# Changing a minibinder against a bacterial SIS domain-containing protein

The target was a bacterial SIS domain-containing protein.

Target sequence: MYWTHYVDDLAGCLHRLEVSDRLGASVDQENAFARLFTCTQDARQTGATVFFVGNGASASIASHMAADMNKNGKVRTEVFTDLALITAVANDIGFDQVYAEPLRRKMNPVDVLLTISSSGNSPNILNAVKTARELGGYVITLSAMRPDNALRQSGDLNFYVPAATYGMAESAHATLLHHWIDRIVAV

Starting binder sequence: MSLIELLREVRDRLYESTDPELIEVQIDMIAALVKIMKAEKRGDRRREEEYMREFRRLLERYLELISR

Folding the sequences together gives this model.
Amino acid sequence: MYWTHYVDDLAGCLHRLEVSDRLGASVDQENAFARLFTCTQDARQTGATVFFVGNGASASIASHMAADMNKNGKVRTEVFTDLALITAVANDIGFDQVYAEPLRRKMNPVDVLLTISSSGNSPNILNAVKTARELGGYVITLSAMRPDNALRQSGDLNFYVPAATYGMAESAHATLLHHWIDRIVAV
Amino acid sequence: MSLIELLREVRDRLYESTDPELIEVQIDMIAALVKIMKAEKRGDRRREEEYMREFRRLLERYLELISR
């Protein structure tokens, strides 16, 4: 694949961003980002925490965006990267609970969970969503690849990009998240 | 309806709103509810009553805005 085709493919995936609400109804792209902005304003005012979770490269994206949102967006953020907690939960309970378990201790109903998963089918991410919803929190999902993936159907606001590879999905998700923070700091 | 359920109701409506004036009132309503919950948790009845009155004023403003 030539470089220009790769760039065009990434731009194409971003243009074809689809957003849906909890009931699966389509949300306009600009309205979706306006809702994210309002969510951020609310979090600042209430002292809500935005939790970011993801696996592999998406854990790196989650950690980076949590740092940006905190430092530049002035929002309380958290990630679950503590090795002692991850290994204890994985060993004693199951890896599919490594994010759900700390959410049970830390998340309040005013808080927000943002999940990042290229496949949209990772059990530990899906369990985090389930737990956050049971706690009454607001759930934002980022997914890619299969259009019928489980994560896309599970949140209060669901962002889907039709990226077929991990690299394209990760790049698209990072772009979406940077656009969110850029809107926050521009005002 | 519990304070938590009321908070969720206001939050869900806020996230669907597009009117900046309405959004501002809804954010203030959520902030007031959080103050009430904190005052209740620490047993501060005077502050709890104060913040409840603040929430009621915001609710009146909210109802006025949606009736336009």

None of these binders was made or tested, so every structure and every effect on binding described here is a computed prediction.

Round 1. Given L to H at position 7 and D to W at position 12, the binder was predicted to bind the target better than the starting design did. Both positions lay on helix 1, where H7 rested against target V110 as the leucine had. D12 had lacked a lasting contact, whereas W12 lay against target R22 and Y138 and hydrogen-bonded to target D156. Tryptophan plausibly suited this site because its broad ring can cover arginine and tyrosine side chains while its NH donates a hydrogen bond. Binder R11 also gained hydrogen bonds to the backbone of target V110 and D111, binder Y15 reached target T38, and binder I30 lost touch with target T46. The credit could not be divided between the changes, and both were carried forward in the new parent, the best design so far.

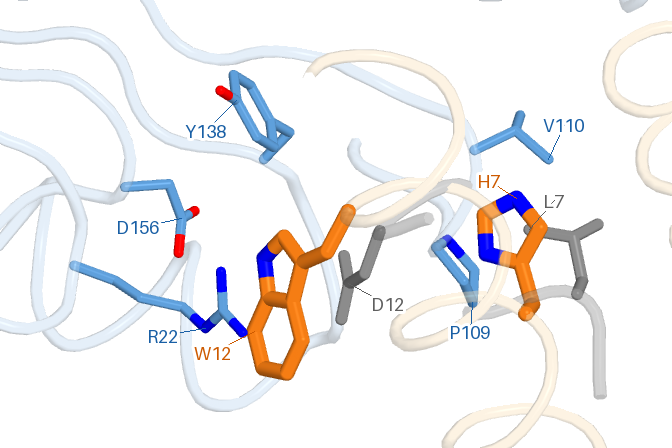
D to W at position 12 and L to H at position 7 near target R22, V110, Y138 and D156, with old side chains in gray, new ones in orange and target residues in blue. Only one of the repeated predictions is pictured each time, with dashes for its possible hydrogen bonds; the description keeps to bonds found in a majority of the models.

Round 2. W to D at position 12, together with S to R at position 67, greatly weakened predicted binding. The variant could not be placed reliably on the target, so its contacts were unknown. In the parent, S67 on helix 3 had no steady partner, while W12 engaged target R22, Y138 and D156. Loss of the ring was the likelier cause, although this pair could not establish that. The parent was kept.

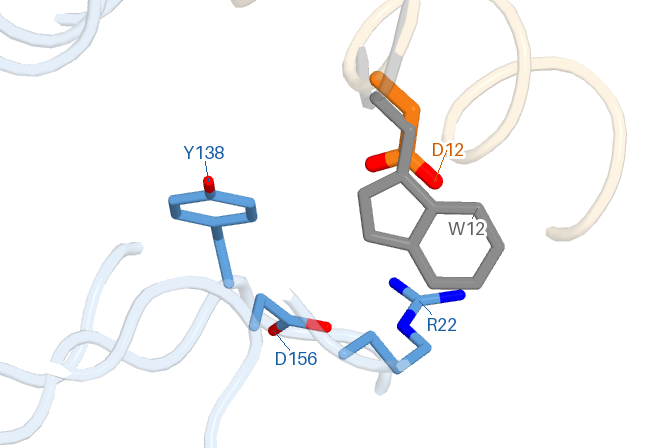
W to D at position 12, with target R22, Y138 and D156.

Round 3. With the parent as the baseline, R to E at position 53 and I to K at position 66 raised the computed affinity. Both positions were on helix 3, and neither held a contact with the target before or after. The contacts therefore did not explain the gain, though altered charge or a more polar surface on that helix may have contributed. Both changes entered the parent.

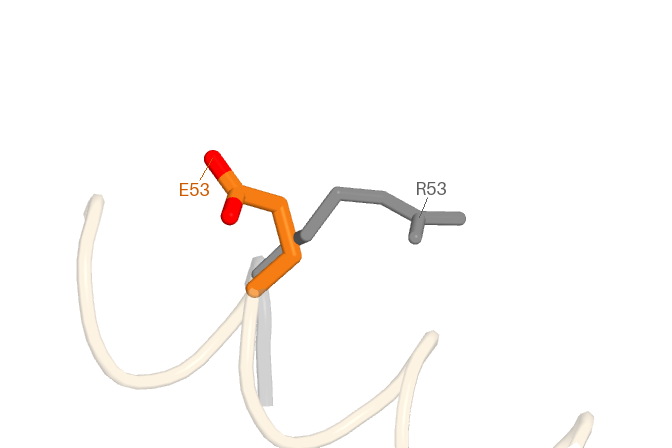
R to E at position 53, with no target residue near enough to draw.

Round 4. What H to K at position 7 and R to Y at position 11 produced in the model was much weaker binding, with no trustworthy arrangement of the complex. In the parent, H7 touched target V110. Binder R11 lay against target V110 and Y138 and hydrogen-bonded to the backbone of target P109, V110, D111 and G136. Arginine can donate to several backbone carbonyls at once, which a tyrosine hydroxyl cannot do. That suggested a cause, but K7 might have shared the blame. Neither change was retained.

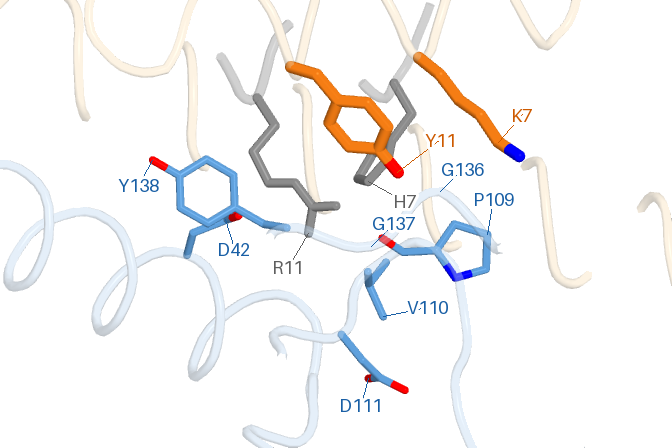
R to Y at position 11 and H to K at position 7, laid onto the parent's pose near target P109, V110, D111, G136 and Y138.

Round 5. Relative to the parent, I to A at position 36 was predicted to be beneficial for binding. Neither side chain at this helix 2 position made steady contact with the target, but the neighboring binder residue M37 now settled against target P109. The smaller side chain may have let the helix adjust, which would make the benefit indirect. A36 was carried forward.

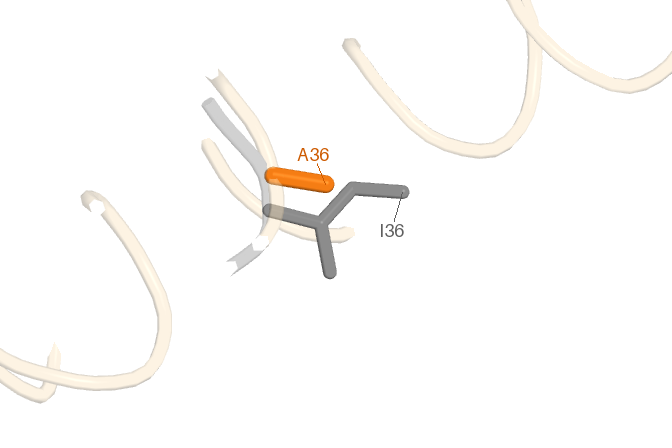
I to A at position 36, with no target residue within drawing range.

Round 6. The model said that I to V at position 23 and D to E at position 28 weakened the interface. Both sat on helix 2, at the margin of the contact area. I23 had grazed target T38 and Q41, while V23 grazed only T38. D28 had brushed target Q45, and E28 found no lasting partner. These small losses did not show which change mattered, and the parent stayed.

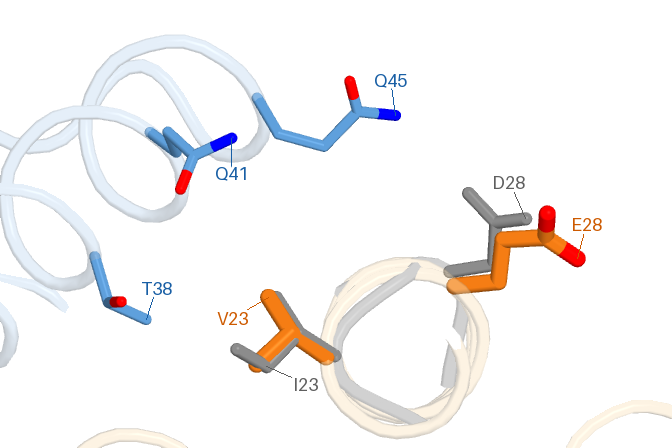
I to V at position 23 and D to E at position 28, with target T38, Q41 and Q45.

Round 7. Given I to V at position 23 alone, the binder was expected to bind worse. Here V23 made light contact with both target T38 and Q41, as I23 had, so the contacts offered no clear explanation. Valine is one carbon smaller and may have filled the space less well. This change was sufficient for a predicted loss and could have accounted for round 6. I23 was kept.

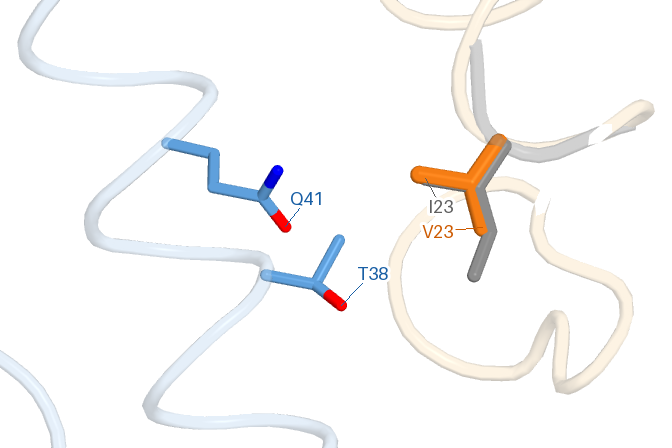
I to V at position 23, with target T38 and Q41.

Round 8. R to Y at position 8 sharply weakened modelled binding. In the parent, R8 on helix 1 hydrogen-bonded to the backbone of target R133. Y8 instead lay against target R22 and D156 and hydrogen-bonded to both. Meanwhile binder W12 lost its contacts with target Y138 and D156, and binder E16 lost a salt bridge that it had made with target R22 in the parent. The tyrosine's new contacts apparently did not make up for the lost backbone bond and the disturbance farther along the helix. The change was discarded.

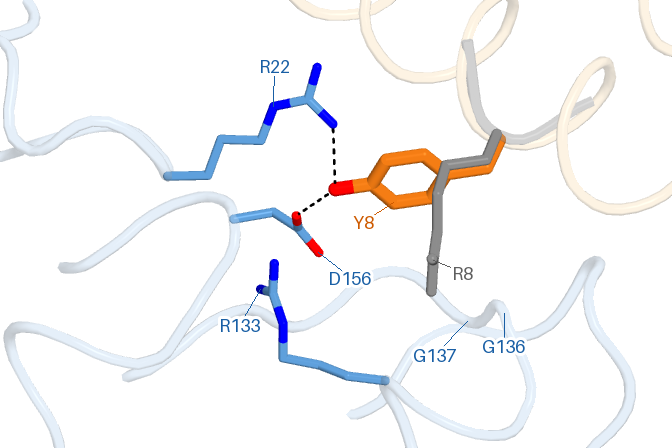
R to Y at position 8, with target R22, R133, G136 and D156.

Round 9. Measured against the parent in the model, S to D at position 17 lowered predicted affinity by a large margin. This position was in the loop after helix 1, and neither residue had a steady contact with the target. Binder M37, however, came away from target P109. Aspartate may have altered the loop and hence the set of the helices, but the contacts alone did not account for so large an effect. S17 remained.

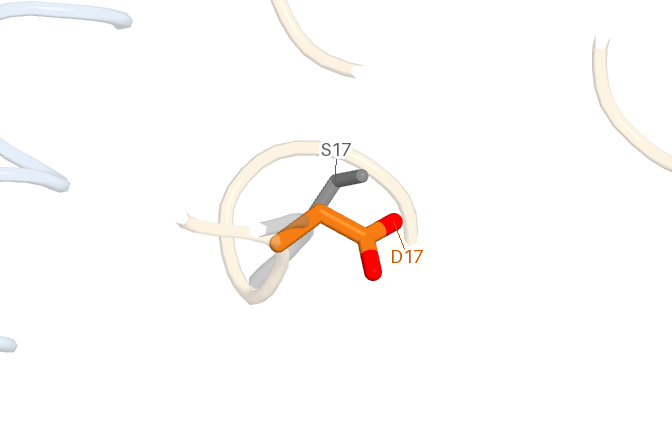
S to D at position 17, with no target residue close enough to show.

Round 10. R to A at position 8 produced far weaker computed binding. A8 only skimmed target G136 and could not replace the arginine's hydrogen bond to the backbone of target R133. As in round 8, binder W12 lost target Y138 and D156, and binder E16 lost target R22, which now formed a salt bridge with binder E9. Since a large and a small replacement caused the same losses, the likely problem was the absence of arginine, which seemed to hold the neighboring contacts in place. The parent was unchanged.

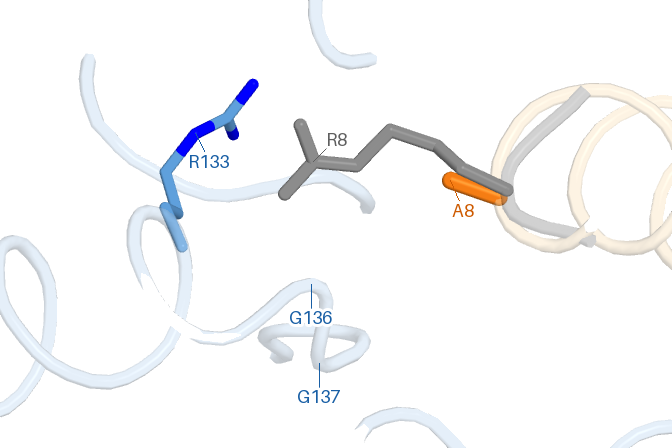
R to A at position 8, with target R133, G136 and G137.

Round 11. W to D at position 12, made alone, was predicted to be strongly detrimental to binding. D12 formed a salt bridge with target R22 but gave up the ring's contact with target Y138 and its hydrogen bond to target D156. Binder R8 also lost its bond to target R133, and binder R11 lost its hold on target V110. A charge pair was evidently a poor substitute for the aromatic surface. This isolated the value of W12 and supported its part in rounds 1 and 2. The tryptophan stayed.

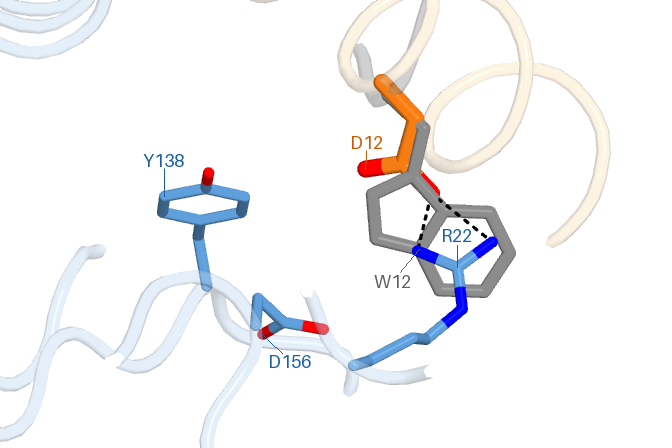
W to D at position 12 as a single change, with target R22, Y138 and D156.

Round 12. According to the model, R to E at position 56 left the interface about as strong as before. This helix 3 position had no steady target contact with either charge, consistent with its tolerating the reversal. The result also cautioned against reading round 3 as a general preference for negative charge on that helix. The change was not adopted.

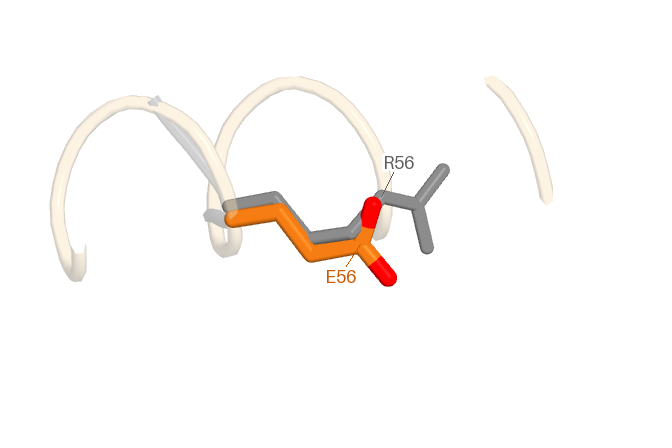
R to E at position 56, with no target residue near enough to appear.

Round 13. With R to Y at position 11 and Y to Q at position 15, the binder was expected to bind far worse, and no dependable pose emerged. In the parent, Y15 on helix 1 nestled against target T38, C39, D42 and Y138 and hydrogen-bonded to D42. Glutamine can form hydrogen bonds but has no ring to cover such a patch, and Y11 again removed the arginine that gripped the target's backbone. Either loss could have been serious, and their effects were not separated. The parent was retained.

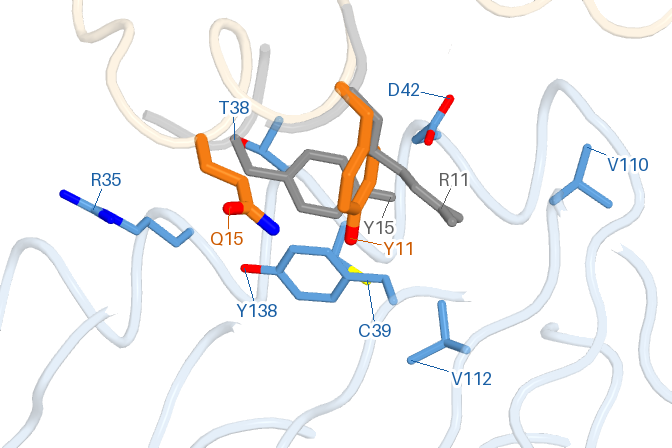
R to Y at position 11 and Y to Q at position 15, laid onto the parent's pose near target T38, C39, D42, V110 and Y138.

Round 14. E to A at position 16 greatly weakened predicted binding. E16, on helix 1, had formed a salt bridge with target R22 and leaned on target R35, despite the like charge of target D21 nearby. A16 kept only a faint contact with R35. Target R22 paired with binder E9 instead, binder W12 lost target Y138 and D156, and binder R8 lost its backbone bond and sat near the positive charges of target R22 and R133. The glutamate may thus have held R22 in a position that suited both W12 and R8. E16 was kept.

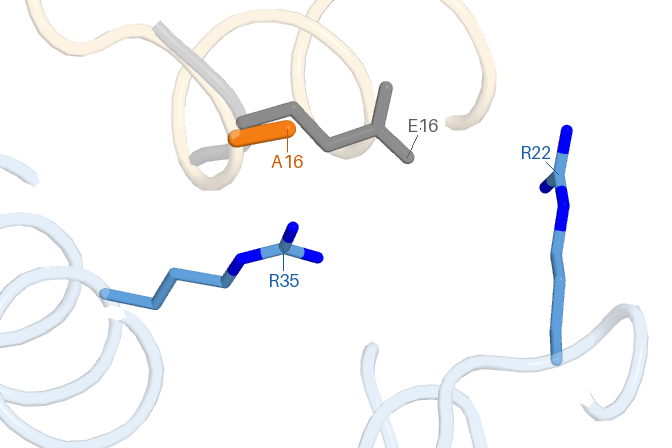
E to A at position 16, with target R22 and R35.

Round 15. Against the parent baseline, R to E at position 11 and M to E at position 37 lowered the computed affinity severely, and the model found no reliable way to dock the variant. Glutamate could not donate the hydrogen bonds that R11 had made to the target's backbone, and it would have brought negative charge toward target D111. On helix 2, E37 replaced a nonpolar side chain that had rested on target P109. Both were plausible liabilities, and neither was carried forward.

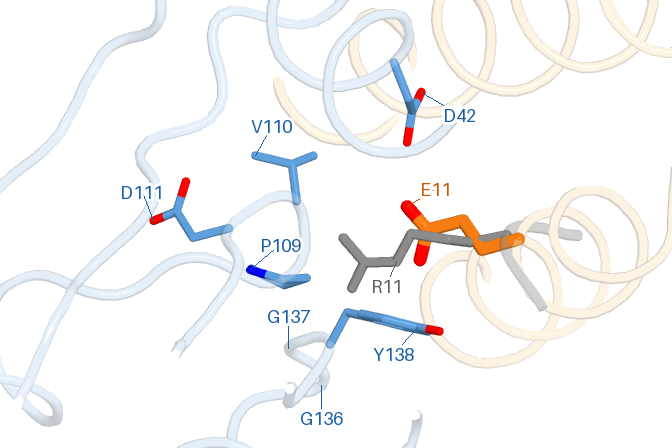
R to E at position 11, laid onto the parent's pose near target P109, V110, D111, G136 and Y138.

Round 16. What D to E at position 28 and R to E at position 56 produced was essentially unaltered binding in the prediction. E28 lost the aspartate's glancing contact with target Q45, and position 56 again had no steady partner. Since E56 alone had been neutral, E28 appeared to be tolerated too, which pointed to V23 as the cause of the loss in round 6. The parent stayed.

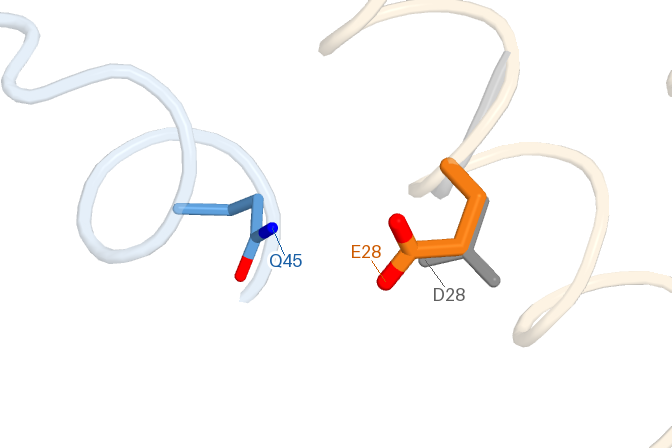
D to E at position 28, with target Q45.

Round 17. Y to R at position 15 and E to R at position 16 were predicted to be highly detrimental relative to the parent, and the binder's placement became uncertain. R15 removed the ring that had covered target T38, C39, D42 and Y138. R16 replaced the salt-bridge partner of target R22 with a positive charge that R22 and R35 would be expected to repel. Round 14 had shown that losing E16 could be costly by itself, so the effect of R15 remained unresolved. Both changes were dropped.

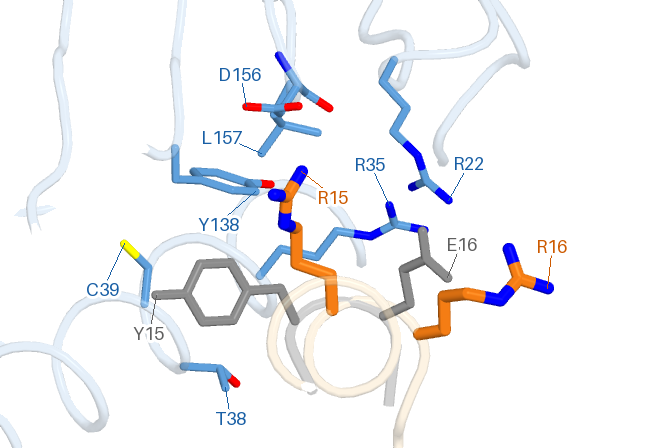
Y to R at position 15 and E to R at position 16, laid onto the parent's pose near target R22, R35, T38, C39 and Y138.

The best design overall was the parent established in round 5, carrying H7, W12, A36, E53 and K66. It was predicted to bind far better than the starting design, and its interface was modelled with confidence.

Final binder sequence: MSLIELHREVRWRLYESTDPELIEVQIDMIAALVKAMKAEKRGDRRREEEYMEEFRRLLERYLELKSR

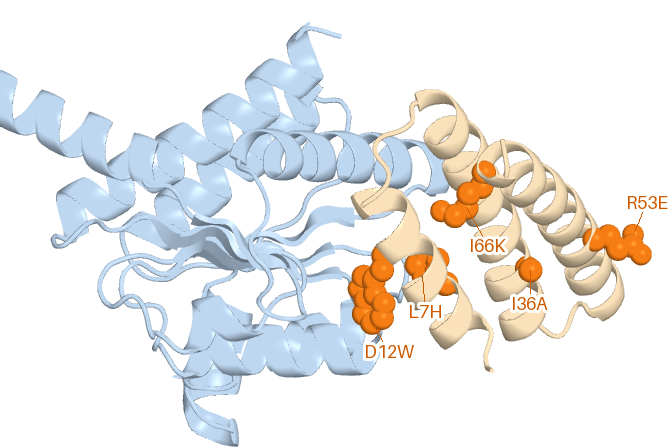
The whole final complex, with the target in pale blue, the binder in pale orange and the side chains that differ from the start as orange spheres.

For this target, the predictions favored an interface carried by helix 1. Single changes supported arginine at binder position 8 to bond to the backbone of target R133, tryptophan at 12 to meet target R22, Y138 and D156, and glutamate at 16 to pair with target R22. These appeared to work as a unit, since replacing any of them disturbed others. The contacts also favored arginine at 11 for the backbone of target P109 to D111 and G136, and tyrosine at 15 for the patch around target D42, although neither position was changed alone.

Around this core, the preferred design used mostly nonpolar side chains. Binder I4, H7, V34 and M37 covered target P109 and V110, while binder L14, I27, I30 and A31 lay along the target helix from T38 to Q45. The predictions also favored serine over aspartate at binder position 17, isoleucine over valine at 23 and alanine over isoleucine at 36, while glutamate was tolerated at 28 and 56. They argued against stripping the charge from positions 8 or 16, and against trading the ring at 12 for an acid, even when the replacement made new contacts of its own.